# Binder replacements against RNA polymerase sigma-70 region 4 domain-containing protein

The target is an RNA polymerase sigma-70 region 4 domain-containing protein from Eubacteriales.

Target sequence: MTVEEVKHLLRIYYDIPQMIAEEFATIRNCRQEESKIELPAVNMTGMPSGKGMTSDRTANQALSSQWQYYENEVKECGKRIAQLQEQQNWLGTALNRMDPIDRQILQLAFMGDKHHRRKAYRRPPWKEVADVVGYSESQTRERARNAVTKLKLLSNQNVLAGMA

Starting minibinder sequence: DDDDEEDQEIRDEAADFIEEVKEALKKEEDSEDEEKREDLELLLSILEFDFNNDFDQDVETLKETFDIYAPIFYEIYYLN

All structures and binding effects here are computed predictions, and none comes from an experimental measurement.

## Candidate 1: Q57→F

Binder Q57 lies in the loop between the second and third helices and has no steady contact with the target.

Phenylalanine here is expected to enhance affinity. The ring rests against target L95 and R103, probably burying nonpolar surface that glutamine leaves unused. The binder also shifts, and its E38 gains a salt bridge to target R31. This becomes the parent sequence, the running best against which the next candidate is compared.

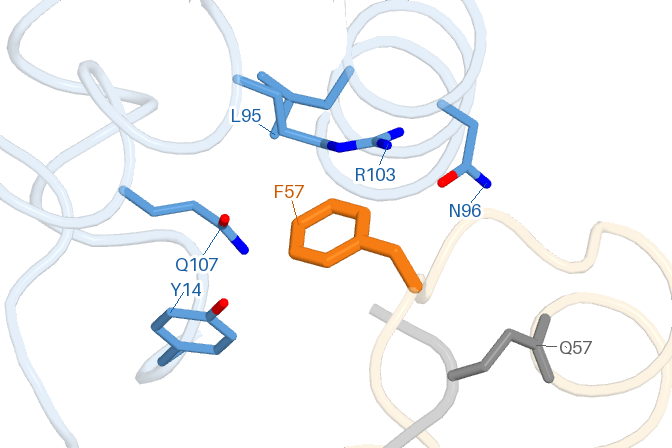
Q57→F near target L95, N96 and R103, with the old side chain in gray, the new one in orange and target residues in blue. In every panel, a dashed line is a polar contact in that particular model; the text goes by what most predictions agree on, which may be fewer bonds.

## Candidate 2: D39→Y

On the binder's second helix, D39 lies against target R31 and forms a salt bridge with it.

The predicted effect is neutral, so D39 stays. Tyrosine reaches target F24 and I27 in a shifted pose, while both its own position and binder E38 lose their salt bridges to R31. The new hydrophobic packing may roughly pay for the lost charge pairs.

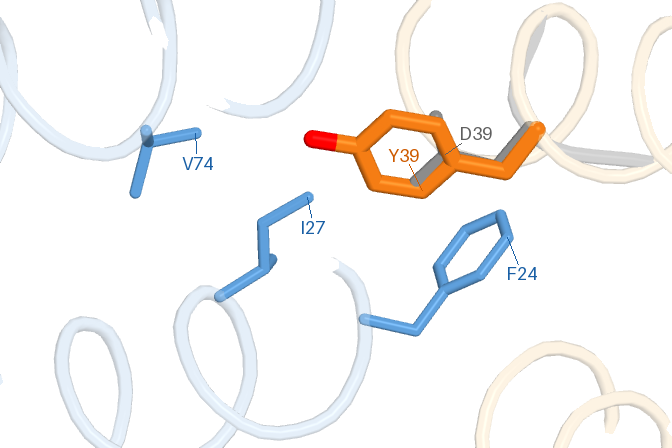
D39→Y with target F24, I27 and V74.

## Candidate 3: N80→W

N80, the binder's last residue, only grazes target R28.

The replacement is predicted to be harmless but no help, and it is not kept. Tryptophan makes the same marginal contact. A large ring presumably adds little at a chain end that offers it nowhere to be buried.

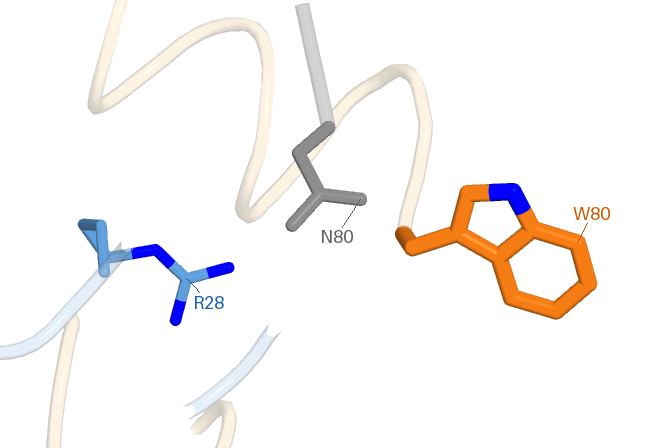
N80→W beside target R28.

## Candidate 4: E35→K/L42→Y

Both positions are on the binder's second helix. E35 forms a salt bridge with target R31, though it also sits near the like-charged target E34 and E71. L42 contacts target F24.

Together the replacements are expected to reduce affinity sharply and are discarded. No reliable bound arrangement emerges. Lysine could repel R31 and tyrosine could crowd F24, but neither is tested alone, so the blame cannot be assigned.

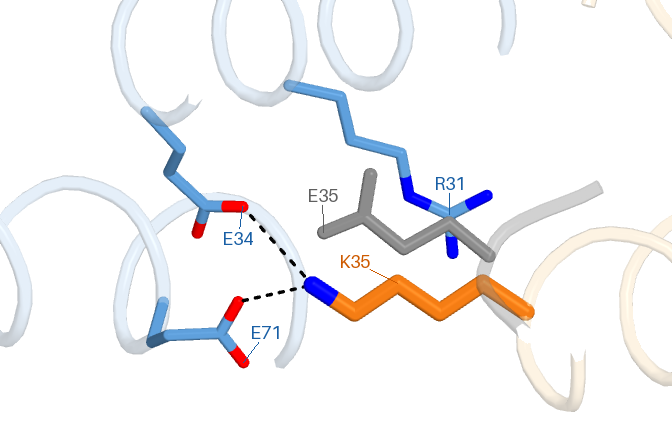
E35→K with target R31, E34 and E71.

## Candidate 5: L42→Q/I46→F

Binder L42 touches target F24. One turn along, I46 nestles against target F24, I81 and Q85, and also has a backbone hydrogen bond with Q85.

The predicted effect is strongly negative, leaving the parent sequence unchanged. The complex can no longer be modelled with confidence. Glutamine brings a polar group to a greasy patch and phenylalanine adds bulk, and either could spoil the fit.

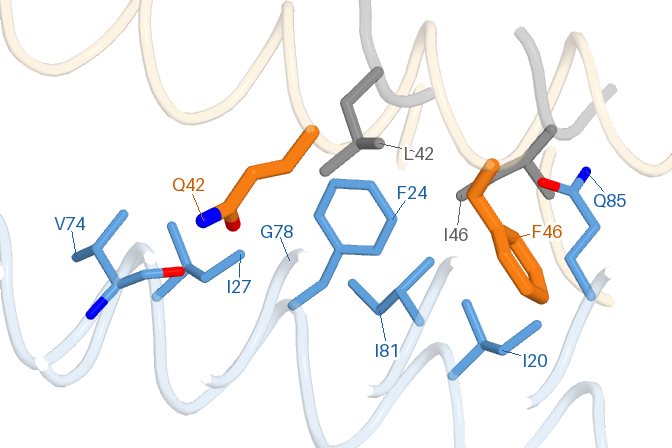
L42→Q/I46→F among target I20, F24, I27, I81 and Q85.

## Candidate 6: F57→Y

The binder's loop residue F57 leans on target L95 and R103. Tyrosine differs from it by one hydroxyl.

That addition is predicted to be harmful, and F57 is retained. Y57 has no lasting target contact, and the binder's third helix loses some packing against target P17 and I20. Since glutamine also finds no partner here, the site seems to prefer a wholly nonpolar side chain.

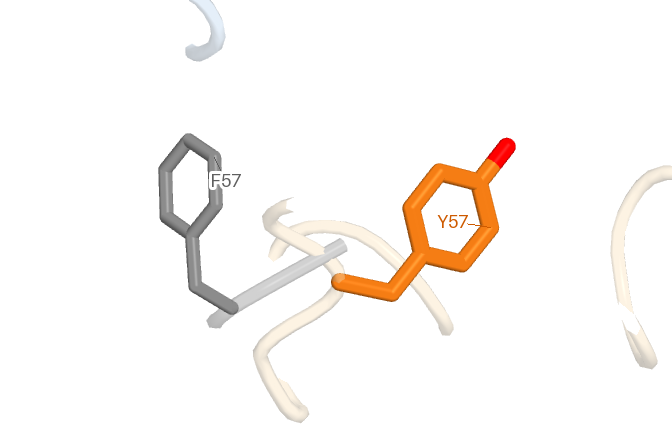
Close-up of the binder's F57→Y replacement.

## Candidate 7: I46→D

Binder I46, in contact with target F24, I81 and Q85, is now replaced on its own.

Aspartate is expected to reduce affinity severely and is dropped. The binder has no convincing placement on the target. A likely reason is the cost of stripping water from a carboxylate beside F24 and I81, neither of which can compensate its charge.

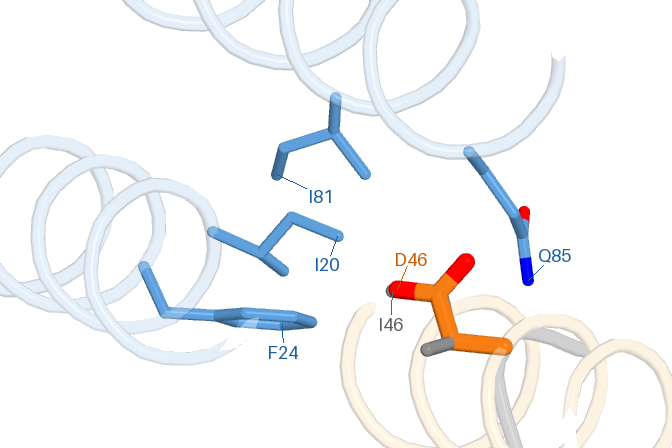
I46→D with target I20, F24, I81 and Q85.

## Candidate 8: L43→K

L43 is another residue of the binder's second helix that sits against target F24.

Lysine is predicted to be very harmful, so leucine remains. The binding mode becomes uncertain. The result suggests that this side of F24 also needs hydrophobic cover, and a positive charge may further disturb the nearby pairing with target R31.

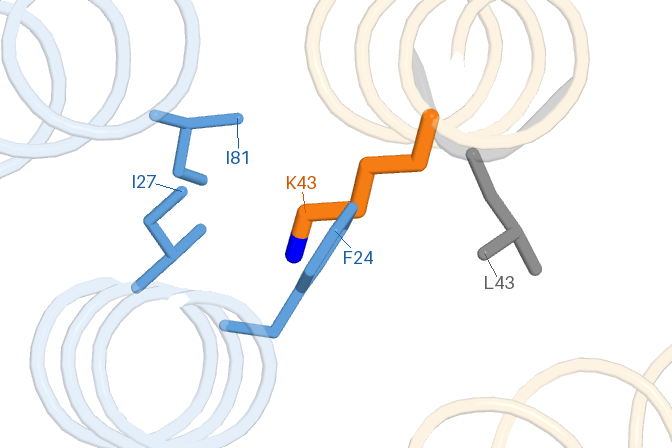
L43→K near target F24, I27 and I81.

## Candidate 9: F49→S

Toward the end of the binder's second helix, F49 lies across target Q85 and N89.

For serine, the predicted effect is positive. It still touches Q85 and adds a hydrogen bond to N89, while binder S45 gains a backbone hydrogen bond with Q85. A small hydroxyl side chain probably suits these two amides better than a bulky ring does. S49 joins F57 in the parent sequence.

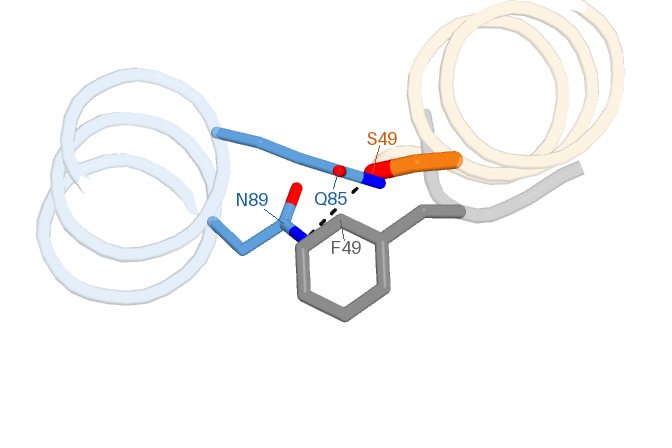
F49→S facing target Q85 and N89.

## Candidate 10: S49→H

Binder S49 touches target Q85 and hydrogen bonds to target N89.

Histidine is expected to reduce affinity greatly, and serine stays. Yet H49 contacts both residues and preserves the hydrogen bond, so the contacts do not explain the drop. Serine outperforms both rings tried here, which hints that small size matters.

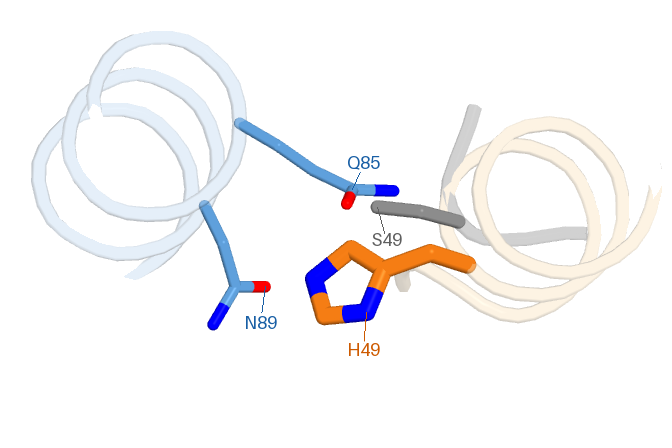
S49→H alongside target Q85 and N89.

## Candidate 11: T61→Y

Early in the binder's third helix, T61 makes only a glancing contact with target K114.

The replacement is predicted to be highly harmful and is not adopted. No dependable complex is obtained. Tyrosine may be too large for the gap between the two proteins, so a light contact need not mean spare room.

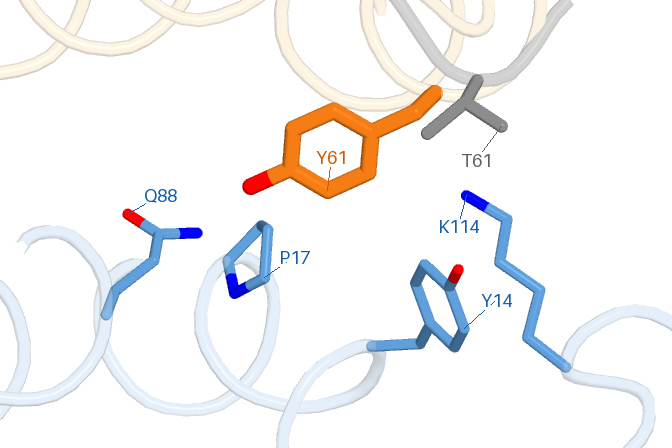
T61→Y amid target Y14, P17, Q88 and K114.

## Candidate 12: L43→N/F55→V

Binder L43 contacts target F24. In the binder's loop, F55 is surrounded by target Y13, G92, L95, R103 and Q107.

The pair has a large negative predicted effect and is set aside. Where the binder sits is left unresolved. Asparagine removes hydrophobic cover from F24, while valine would fill less of the space around position 55. Either or both may be responsible.

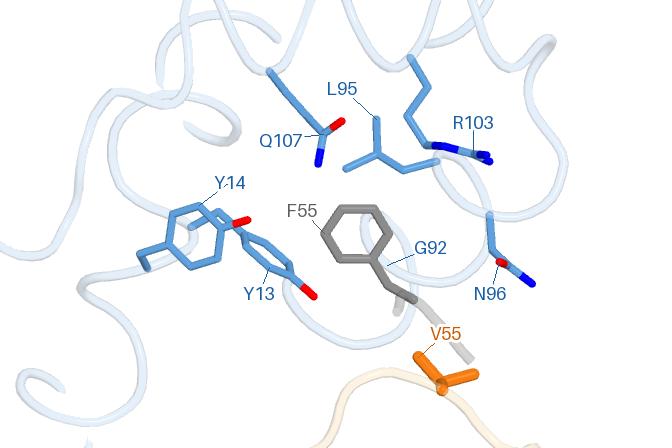
F55→V with target Y13, G92, L95, R103 and Q107.

## Candidate 13: F55→N

This time binder F55, with its contacts to target Y13, G92, L95, R103 and Q107, is the only residue changed.

Asparagine is expected to reduce affinity, so the parent sequence keeps F55. N55 merely brushes target Y13 and Q88. New hydrogen bonds from binder D50 to target Q85 and from binder T61 to target K114 apparently cannot make up for the ring's lost packing.

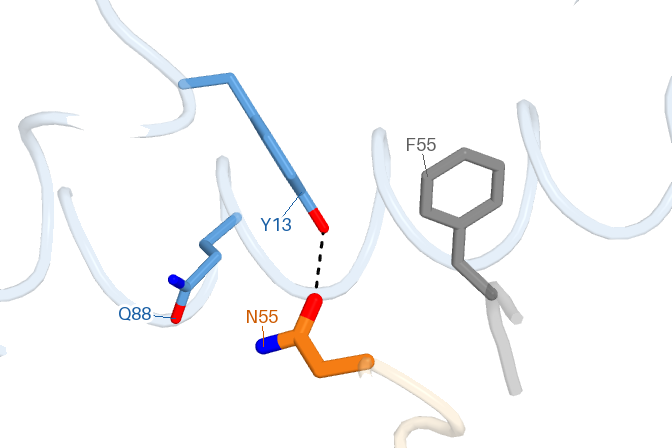
F55→N near target Y13 and Q88.

## Candidate 14: D50→T/E64→D

D50, on the binder's second helix, hardly reaches target Q88. E64, on the third, hydrogen bonds to target H115.

The combination is predicted to be helpful, and both replacements enter the parent sequence. T50 hydrogen bonds to target Q85, whereas the shorter D64 has no persistent target contact. Binder F57 gains contact with target N96, and binder I46 trades target F24 for Q85. The new hydrogen bond is a plausible contributor, but the two replacements are never separated.

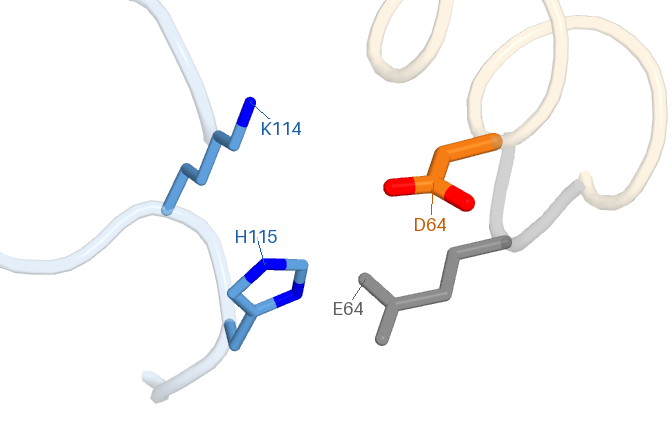
E64→D beside target K114 and H115.

## Candidate 15: I46→V/F55→M

In the current parent sequence, I46 contacts target I81 and Q85, and F55 now rests on target Q88 and G92.

Predicted affinity is essentially unchanged, and neither replacement is carried forward. V46 settles against target F24, while M55 skims target Y13, G92 and N96. Both positions stay hydrophobic, which may be why the pair is tolerated, although opposing effects could be cancelling.

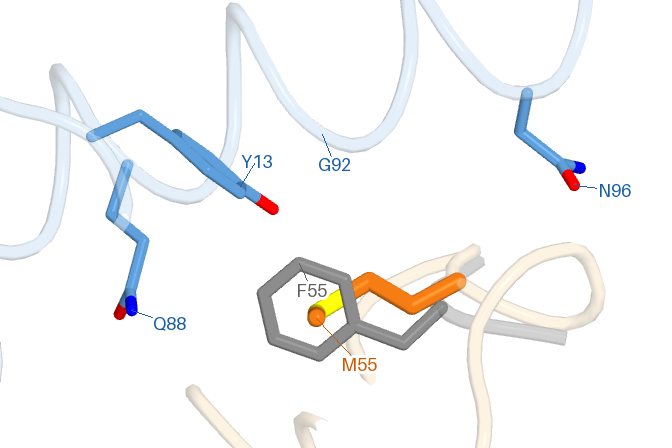
F55→M with target Y13, Q88, G92 and N96.

## Candidate 16: Y69→M

From the binder's third helix, Y69 covers target P17 and I20.

The predicted effect is negative, so tyrosine is kept. Methionine reaches the same two residues, but the hydrogen bonds from binder T50 to target Q85 and from binder N53 to target N89 disappear. The rigid ring may help hold the binder in the orientation those bonds need.

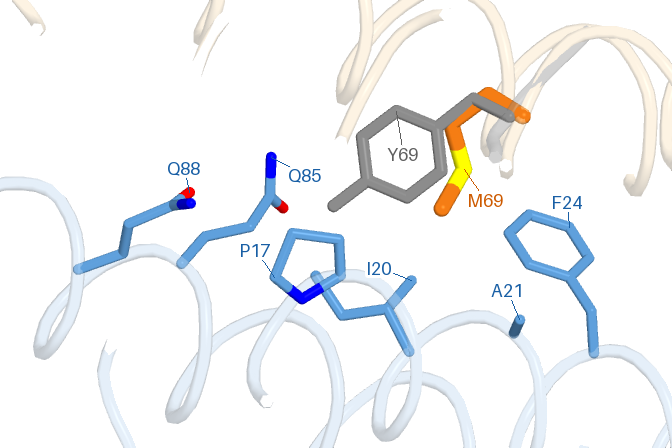
Y69→M near target P17, I20, A21 and F24.

## The resulting design

The best design overall is candidate 14, which carries F49→S/D50→T/Q57→F/E64→D relative to the start. Its predicted binding is far better than that of the starting sequence, and its interface is modelled with confidence.

Final sequence: DDDDEEDQEIRDEAADFIEEVKEALKKEEDSEDEEKREDLELLLSILESTFNNDFDFDVETLKDTFDIYAPIFYEIYYLN

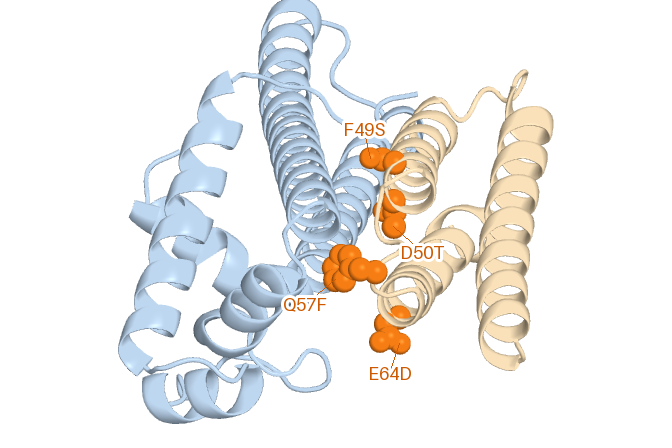
The whole final complex, with the target in pale blue, the binder in pale orange and the side chains that differ from the start as orange spheres.

## What this target wants from a binder

The predictions favor hydrophobic cover for the target surface formed by P17, I20, A21, F24 and I81. Binder L42, L43 and I46 supply it from the second helix, and T65, I68, Y69, I72 and I76 from the third. Positions 42, 43 and 46 look best left aliphatic, and tyrosine is preferred to methionine at 69.

Opposite target Q85 and N89, small polar side chains are favored. Binder S49 and T50 make hydrogen bonds there, joined by N53, though T50 is only tested together with D64. In the loop, the predictions favor phenylalanine at 55 and 57, which end up against target Q88, G92 and N96. Methionine at 55 is tolerated alongside V46.

Acidic binder residues flank these contacts, with E35, E38 and D39 pairing with target R31, and D58 and E60 with target K114. Not every salt bridge appears essential, since tyrosine at 39 breaks even.

The predictions argue against a charge at binder position 43 or 46, a ring at 49, tyrosine at 57 or 61, and asparagine at 55. Extra bulk at the binder's C-terminus brings no predicted benefit.